# Substitutions in a minibinder against a DUF2487 family protein

The target was a DUF2487 family protein from Bacillota.

Target sequence: MKWKKADVAQYLEAKEYIDTILIPLIPYQMTGDTELEKNAFQNELTSVLANELEKELTGRIMLTPTYNYVKAADREEEVNRIHSWIEEIQQQPFPHIFLLTLDSSWKKHEQALDGTLLWLPGMKSGDLHSAEMHRFIRDQVEQVSELIRSYW

Starting binder sequence: MSKKKRKELFDLLNDYIMEAEEEEEKNEEKKGEDDRDENEEIAIKILEKLLNEFPDIPIRLLARFIDYLAMVYGVDPEKLEKVADEILKKLRK

Predicted starting complex, target first:
């Protein structure tokens, strides 16, 4: 389920079943020409993983809009902004809130986050259409889905 | 190999990757102009750790891990395959 009018209408009729939020965390980084391409690819990969998780866990999970942040910004301030997002989400009955990231810099702040951090390694290269990438995505979706289900 | 054991090995591989990223953060001032060589060295070290811990890893699973490491670090998978063969020869003597 995604943040769309038709999906929200379904949520309103099934609140006791749709109790899990997934928030993708996507960084901006404009430093270095080589890093632009890698950052863009990593952001695409994050979006693909989030969409595949939503498909895998259809019927219980809601995928929010992405949370976008400046890579170089103070992470403690970003934790506070994410806290404000989570407070707003909690106006509805969502006992399970997950934060999906390929950015390892969040691990040091995991205990301060109000949601459960789901970290996966980023990638410096790859083709989203290759067989190797499809296997990688499937493996990661299976692994993360299993972890999410363990909270249920 | 069971699905549970395969998942445990993937978790361990991701733990090694996380450890390597933490080491890079400590050595932030030592960033080289040639990041490709540094990334290759890191991928090889992770592969060495994995094979020392699990020298009997099935070949098909090792191939998947090599493809994965190659994507994470932007390294030629054939180079990692050669390194893996060399490591396994030493461990299986």

Nothing here was measured; every structure and every outcome was a computed prediction.

## Binder helices 1 and 3

Here is what p.Met18Gln with p.Arg64Gln did to the starting binder: the pair left predicted affinity about unchanged. On helix 1, Gln18 kept methionine's contact with target Trp119 but lost Lys107. On helix 3, Gln64 hydrogen-bonded to target Glu142, giving up both a salt bridge to Asp139 and a like-charge approach to Arg135. The binder also shifted, and gains and losses may have cancelled. The start remained the incumbent.

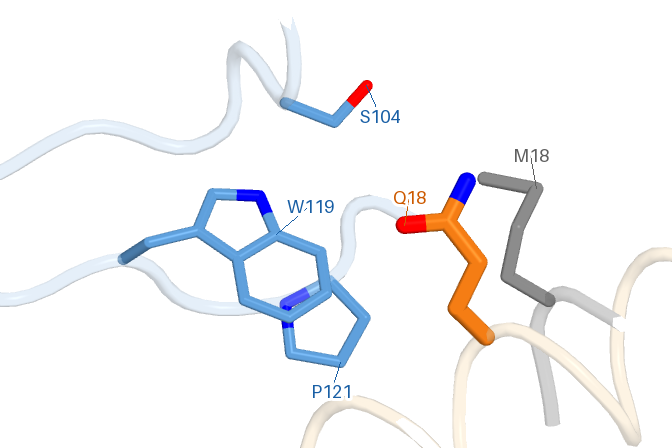
Close-up of p.Met18Gln (old side chain gray, new orange) with target Ser104, Trp119 and Pro121 (blue), the old binder overlaid on the new pose. The close-ups each come from a single predicted structure, whose polar contacts are dashed; only those that persist from model to model count as bonds in the text.

What p.Asp11Lys did, basically, was boost predicted binding. Asp11, on helix 1, had hydrogen-bonded to target Gln143; the longer lysine lay against that residue and formed a salt bridge with target Glu146. A positive charge plausibly suited this acidic neighborhood better. This design became the incumbent.

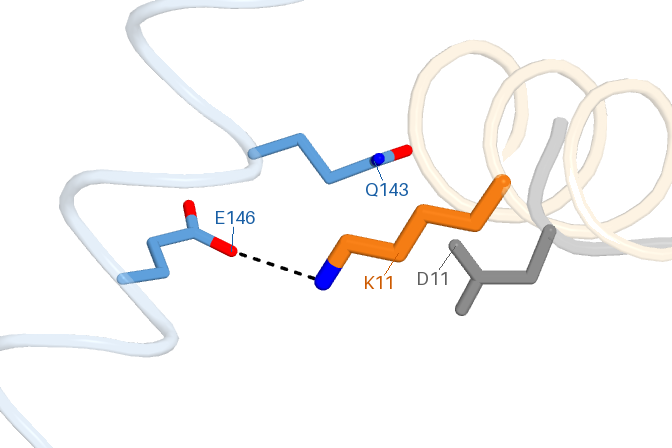
Binder p.Asp11Lys with target Gln143 and Glu146.

Together, p.Lys26Arg and p.Tyr68Ser probably impaired binding severely, according to the prediction. Position 26, on helix 1, made no lasting target contact either way. Tyr68, on helix 3, had rested against target Met123 and Phe136 and hydrogen-bonded to Gln140; serine only grazed the surface, and the binder moved. Neither substitution could be blamed alone, and both were dropped.

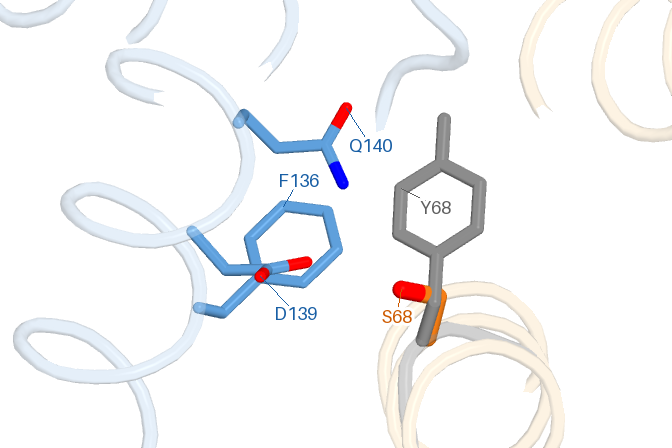
Binder p.Tyr68Ser with target Phe136, Asp139 and Gln140, the old binder overlaid on the new pose.

Predicted affinity following p.Met18Tyr turned out lower. The ring retained target Lys107 and Trp119 and added Ser104, but binder Phe10 lost target Phe136, and binder Lys11 lost target Gln143. Accommodating it may have cost packing farther along the helix, so Met18 stayed.

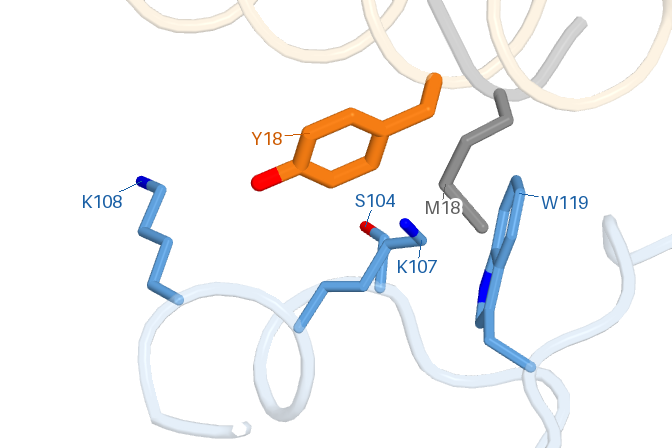
Binder p.Met18Tyr with target Ser104, Lys107, Lys108 and Trp119.

Against the incumbent, the p.Tyr68Phe design lost on predicted affinity. Phenylalanine still met target Phe136 and exchanged Met123 for Pro121, but without a hydroxyl it could not hydrogen-bond to Gln140. This suggested that the polar tip mattered.

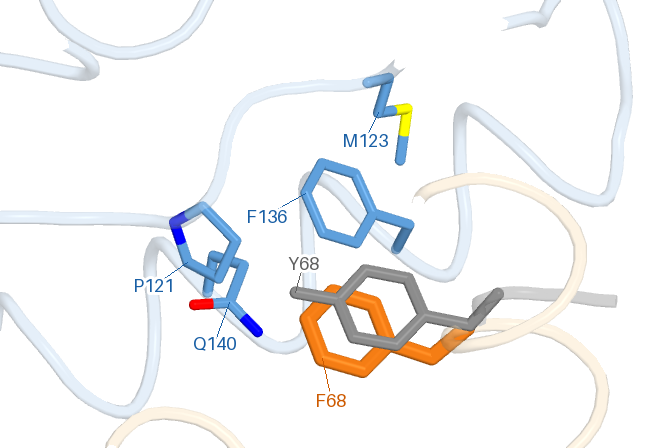
Binder p.Tyr68Phe with target Pro121, Met123, Phe136 and Gln140.

It seemed that p.Arg64Tyr, placed in the incumbent, was highly unfavorable to predicted binding. Arginine had paired with target Asp139, a salt bridge that neutral tyrosine could not make. The design could not be placed reliably on the target, however, so its contacts offered no explanation.

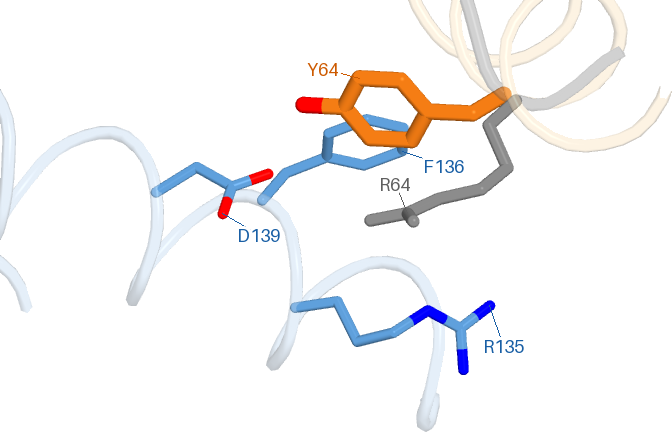
Binder p.Arg64Tyr overlaid on the earlier pose, with target Arg135, Phe136 and Asp139.

## Around the target's Trp119 strand and adjoining loop

Here is what p.Asn14Trp did to the incumbent: it lowered predicted affinity. Asn14, on helix 1, had touched target Pro121, and the indole reached Leu120 as well. Meanwhile binder Phe10 lost target Phe136 and Gln140, and binder Lys11 lost target Gln143. The bulky ring may have displaced its neighbors.

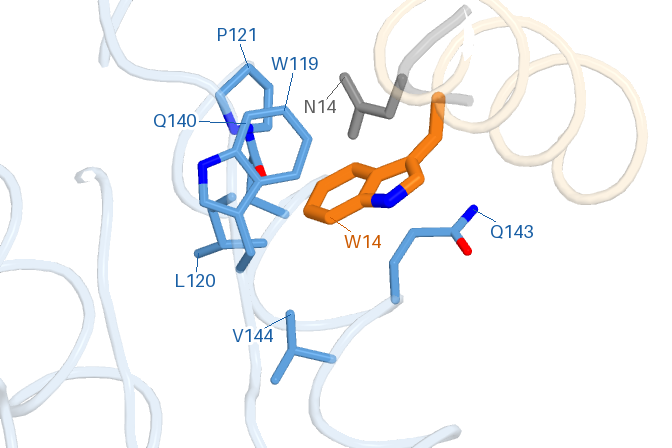
Binder p.Asn14Trp with target Trp119, Leu120, Pro121 and Gln143.

What p.Lys7Val and p.Met71Val did together was strengthen predicted binding. On helix 1, Val7 replaced salt bridges to target Glu142 and Glu146 with packing against Glu146, while binder Arg6 and Lys3 took over those charge pairings. On helix 3, Val71 kept target Met123 and Phe136, exchanged Gly126 for Glu132, and lost backbone hydrogen bonds to Lys124 and Ser125. The compact side chains may have eased the fit, though neither could be credited alone. Both entered the incumbent.

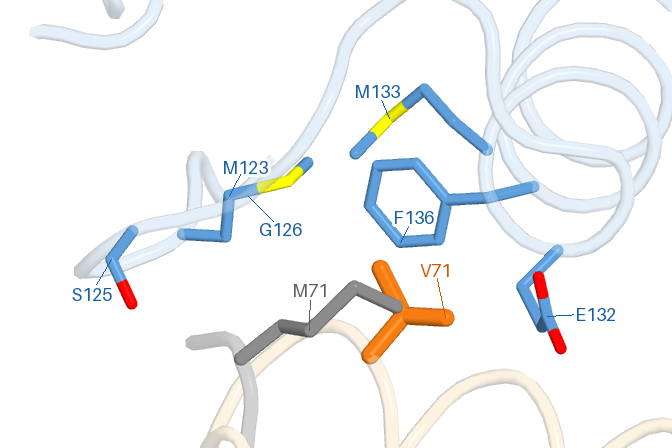
Binder p.Met71Val with target Met123, Ser125, Gly126, Glu132 and Phe136.

As modelled, p.Met18Ala probably impaired binding. Alanine still touched target Lys107 and Trp119 but no longer reached Ser104, which methionine contacted in this incumbent. A methyl group apparently filled too little of the site, and the substitution was dropped.

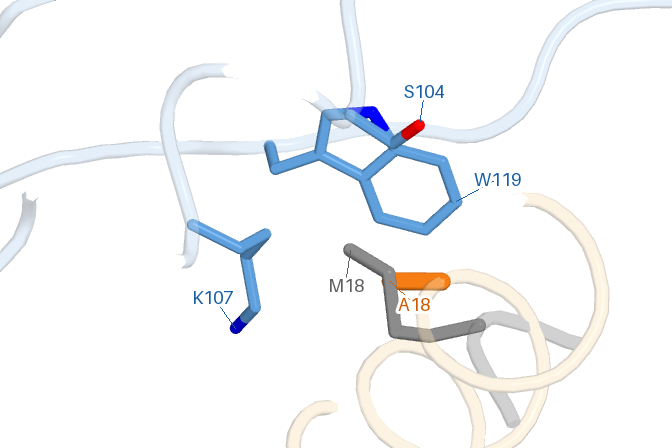
Binder p.Met18Ala with target Ser104, Lys107 and Trp119.

## Helix 3 and the target helix bearing Asp139

Predicted affinity following p.Tyr68Phe, now in the valine-bearing incumbent, turned out far lower. The ring stayed against target Pro121, Phe136 and Gln140, but the hydrogen bonds to Gln140 and Gln143 vanished, along with the Asp139 contact. Again, covering polar residues without offering them a partner appeared costly.

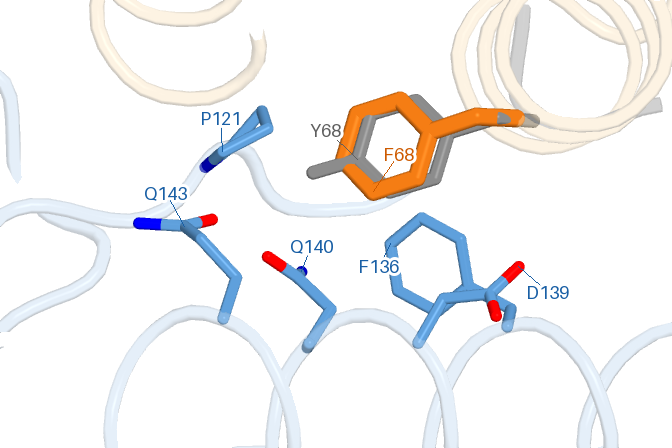
Binder p.Tyr68Phe with target Pro121, Phe136, Asp139, Gln140 and Gln143.

Against the incumbent, the p.Arg64Lys design lost heavily on predicted affinity. Arginine had bridged target Asp139 and Glu142, whereas lysine held only Glu142, and binder Lys3 and Arg6 lost their salt bridges too. Since charge was conserved, the likely difference was arginine's broad guanidinium group, able to span neighboring carboxylates.

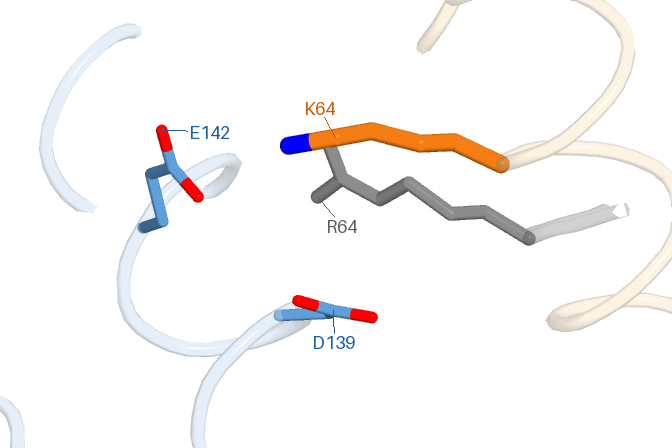
Binder p.Arg64Lys with target Asp139 and Glu142.

It seemed that p.Tyr68Ser, placed alone in the incumbent, was favorable to predicted binding. Serine kept target Phe136 and hydrogen-bonded to Asp139 instead of Gln140 and Gln143. Although binder Lys3 and Arg6 lost salt bridges, helix 1 gained hydrophobic contacts: its Val7 met target Leu147, and its Phe10 met target Leu120 and Val144. The smaller residue may have permitted this packing.

Ser68 was carried forward. In its earlier, much poorer design it had made no such hydrogen bond, had been accompanied by Arg26, and had lacked Val7 and Val71, so its value apparently depended on context.

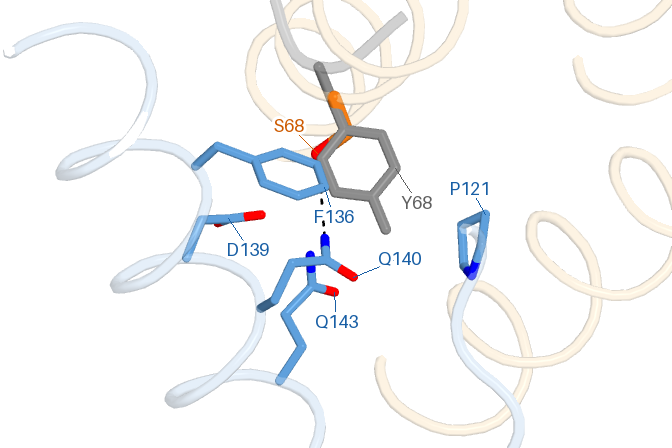
Binder p.Tyr68Ser with target Pro121, Phe136, Asp139, Gln140 and Gln143.

## Helix 1 beside target Ser104 and Trp119

Here is what p.Asn14Gln did to this binder: it sharply lowered predicted affinity. Glutamine preserved asparagine's packing against target Trp119 and added a hydrogen bond to that residue's backbone. The contacts did not explain the loss, and Asn14 stayed.

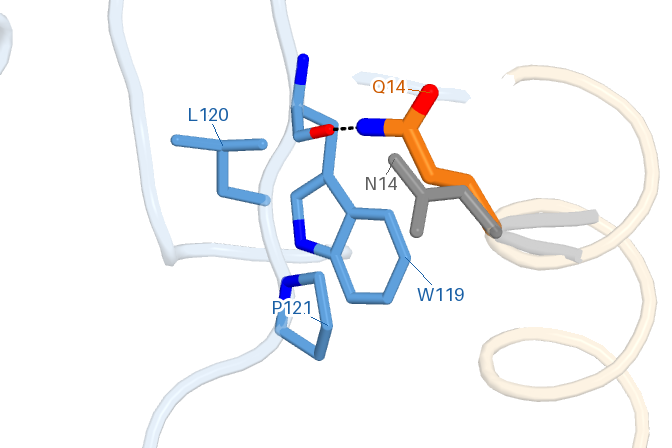
Binder p.Asn14Gln with target Trp119, Leu120 and Pro121.

What p.Met18Trp did, basically, was improve predicted binding. Tryptophan retained target Ser104, Lys107 and Trp119, reached Lys108, and hydrogen-bonded to the Ser104 backbone. Binder Asp15 and Glu22 also gained salt bridges to target Lys107 and Lys108, respectively. The indole plausibly suited this site by combining a broad face with a hydrogen-bond donor. This design became the incumbent.

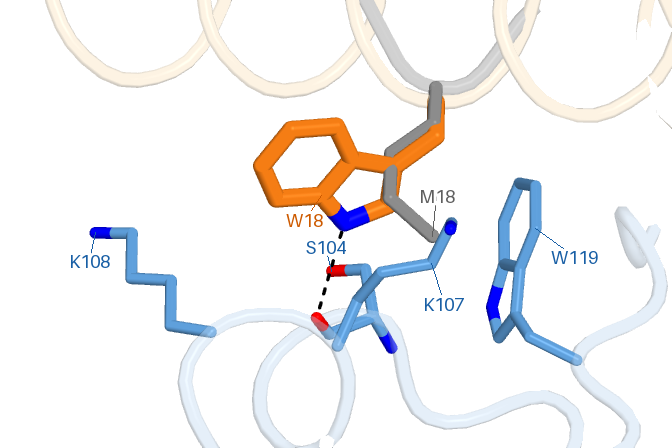
Binder p.Met18Trp with target Ser104, Lys107, Lys108 and Trp119.

The substitution p.Asn14Leu probably made little difference to predicted binding. Leucine, similar in size to asparagine, traded target Trp119 for Leu120 and Pro121, while binder Phe10 lost target Leu120. Packing seemed merely redistributed, and the incumbent stood.

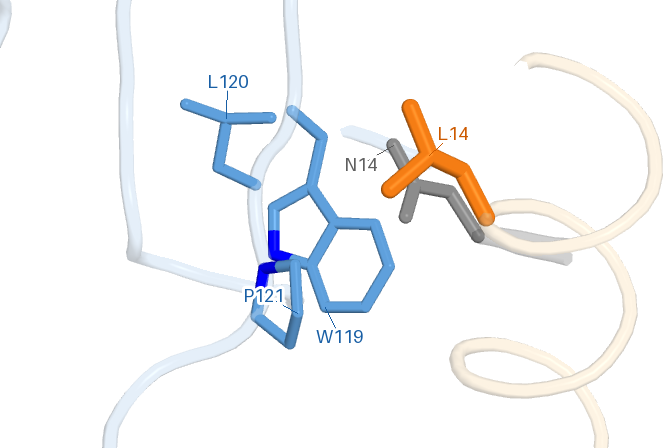
Binder p.Asn14Leu with target Trp119, Leu120 and Pro121.

Predicted affinity following p.Trp18Tyr turned out about unchanged. Tyrosine kept target Ser104, Lys107 and Trp119 without the Lys108 contact or the backbone hydrogen bond, suggesting that neither was essential. Tyrosine had earlier lost to methionine, so the surrounding substitutions may have changed how well a ring fitted here. Trp18 was retained.

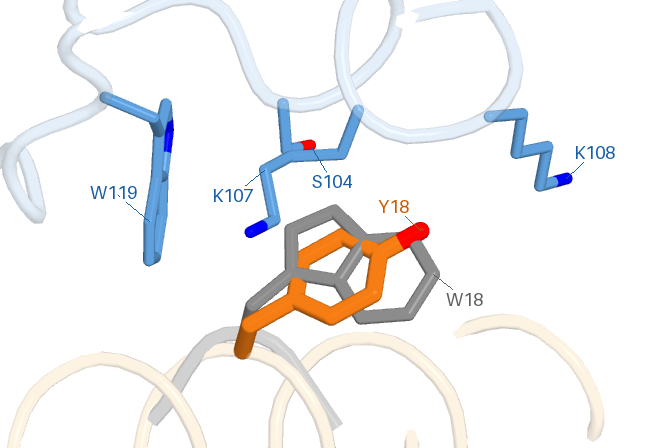
Binder p.Trp18Tyr with target Ser104, Lys107, Lys108 and Trp119.

## The whole interface

The best design carried p.Lys7Val, p.Asp11Lys, p.Met18Trp, p.Tyr68Ser and p.Met71Val. It was predicted to bind far better than the start, with a confidently modelled interface.

Final binder sequence: MSKKKRVELFKLLNDYIWEAEEEEEKNEEKKGEDDRDENEEIAIKILEKLLNEFPDIPIRLLARFIDSLAVVYGVDPEKLEKVADEILKKLRK

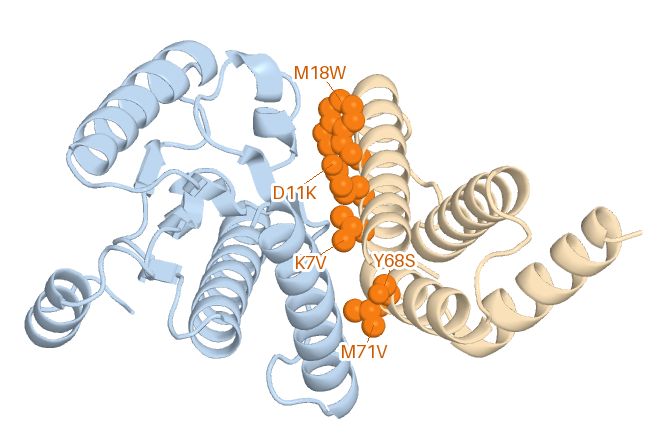
The final complex, with the target pale blue, the binder pale orange and side chains differing from the start as orange spheres.

On helix 1, the predictions favored an aromatic residue at position 18, tryptophan or, in the final context, tyrosine, against target Ser104, Lys107 and Trp119. Flanking acidic residues paired with the target's lysines. Binder Val7 and Phe10 covered target Leu120, Val144 and Leu147. Lysine was preferred to aspartate at position 11, where it finally rested on target Leu147. Position 14 accepted asparagine or leucine.

On helix 3, they favored arginine at position 64, spanning target Asp139 and Glu142, and a hydrogen-bonded hydroxyl at position 68, best supplied by serine once Val7 and Val71 were present. Binder Val71 and Val72 provided compact packing around target Phe136.

They disfavored alanine at binder position 18, tryptophan or glutamine at 14, lysine or tyrosine at 64, and phenylalanine at 68. Extra local contacts alone did not ensure better predicted binding, and a substitution's effect could change once other positions had changed.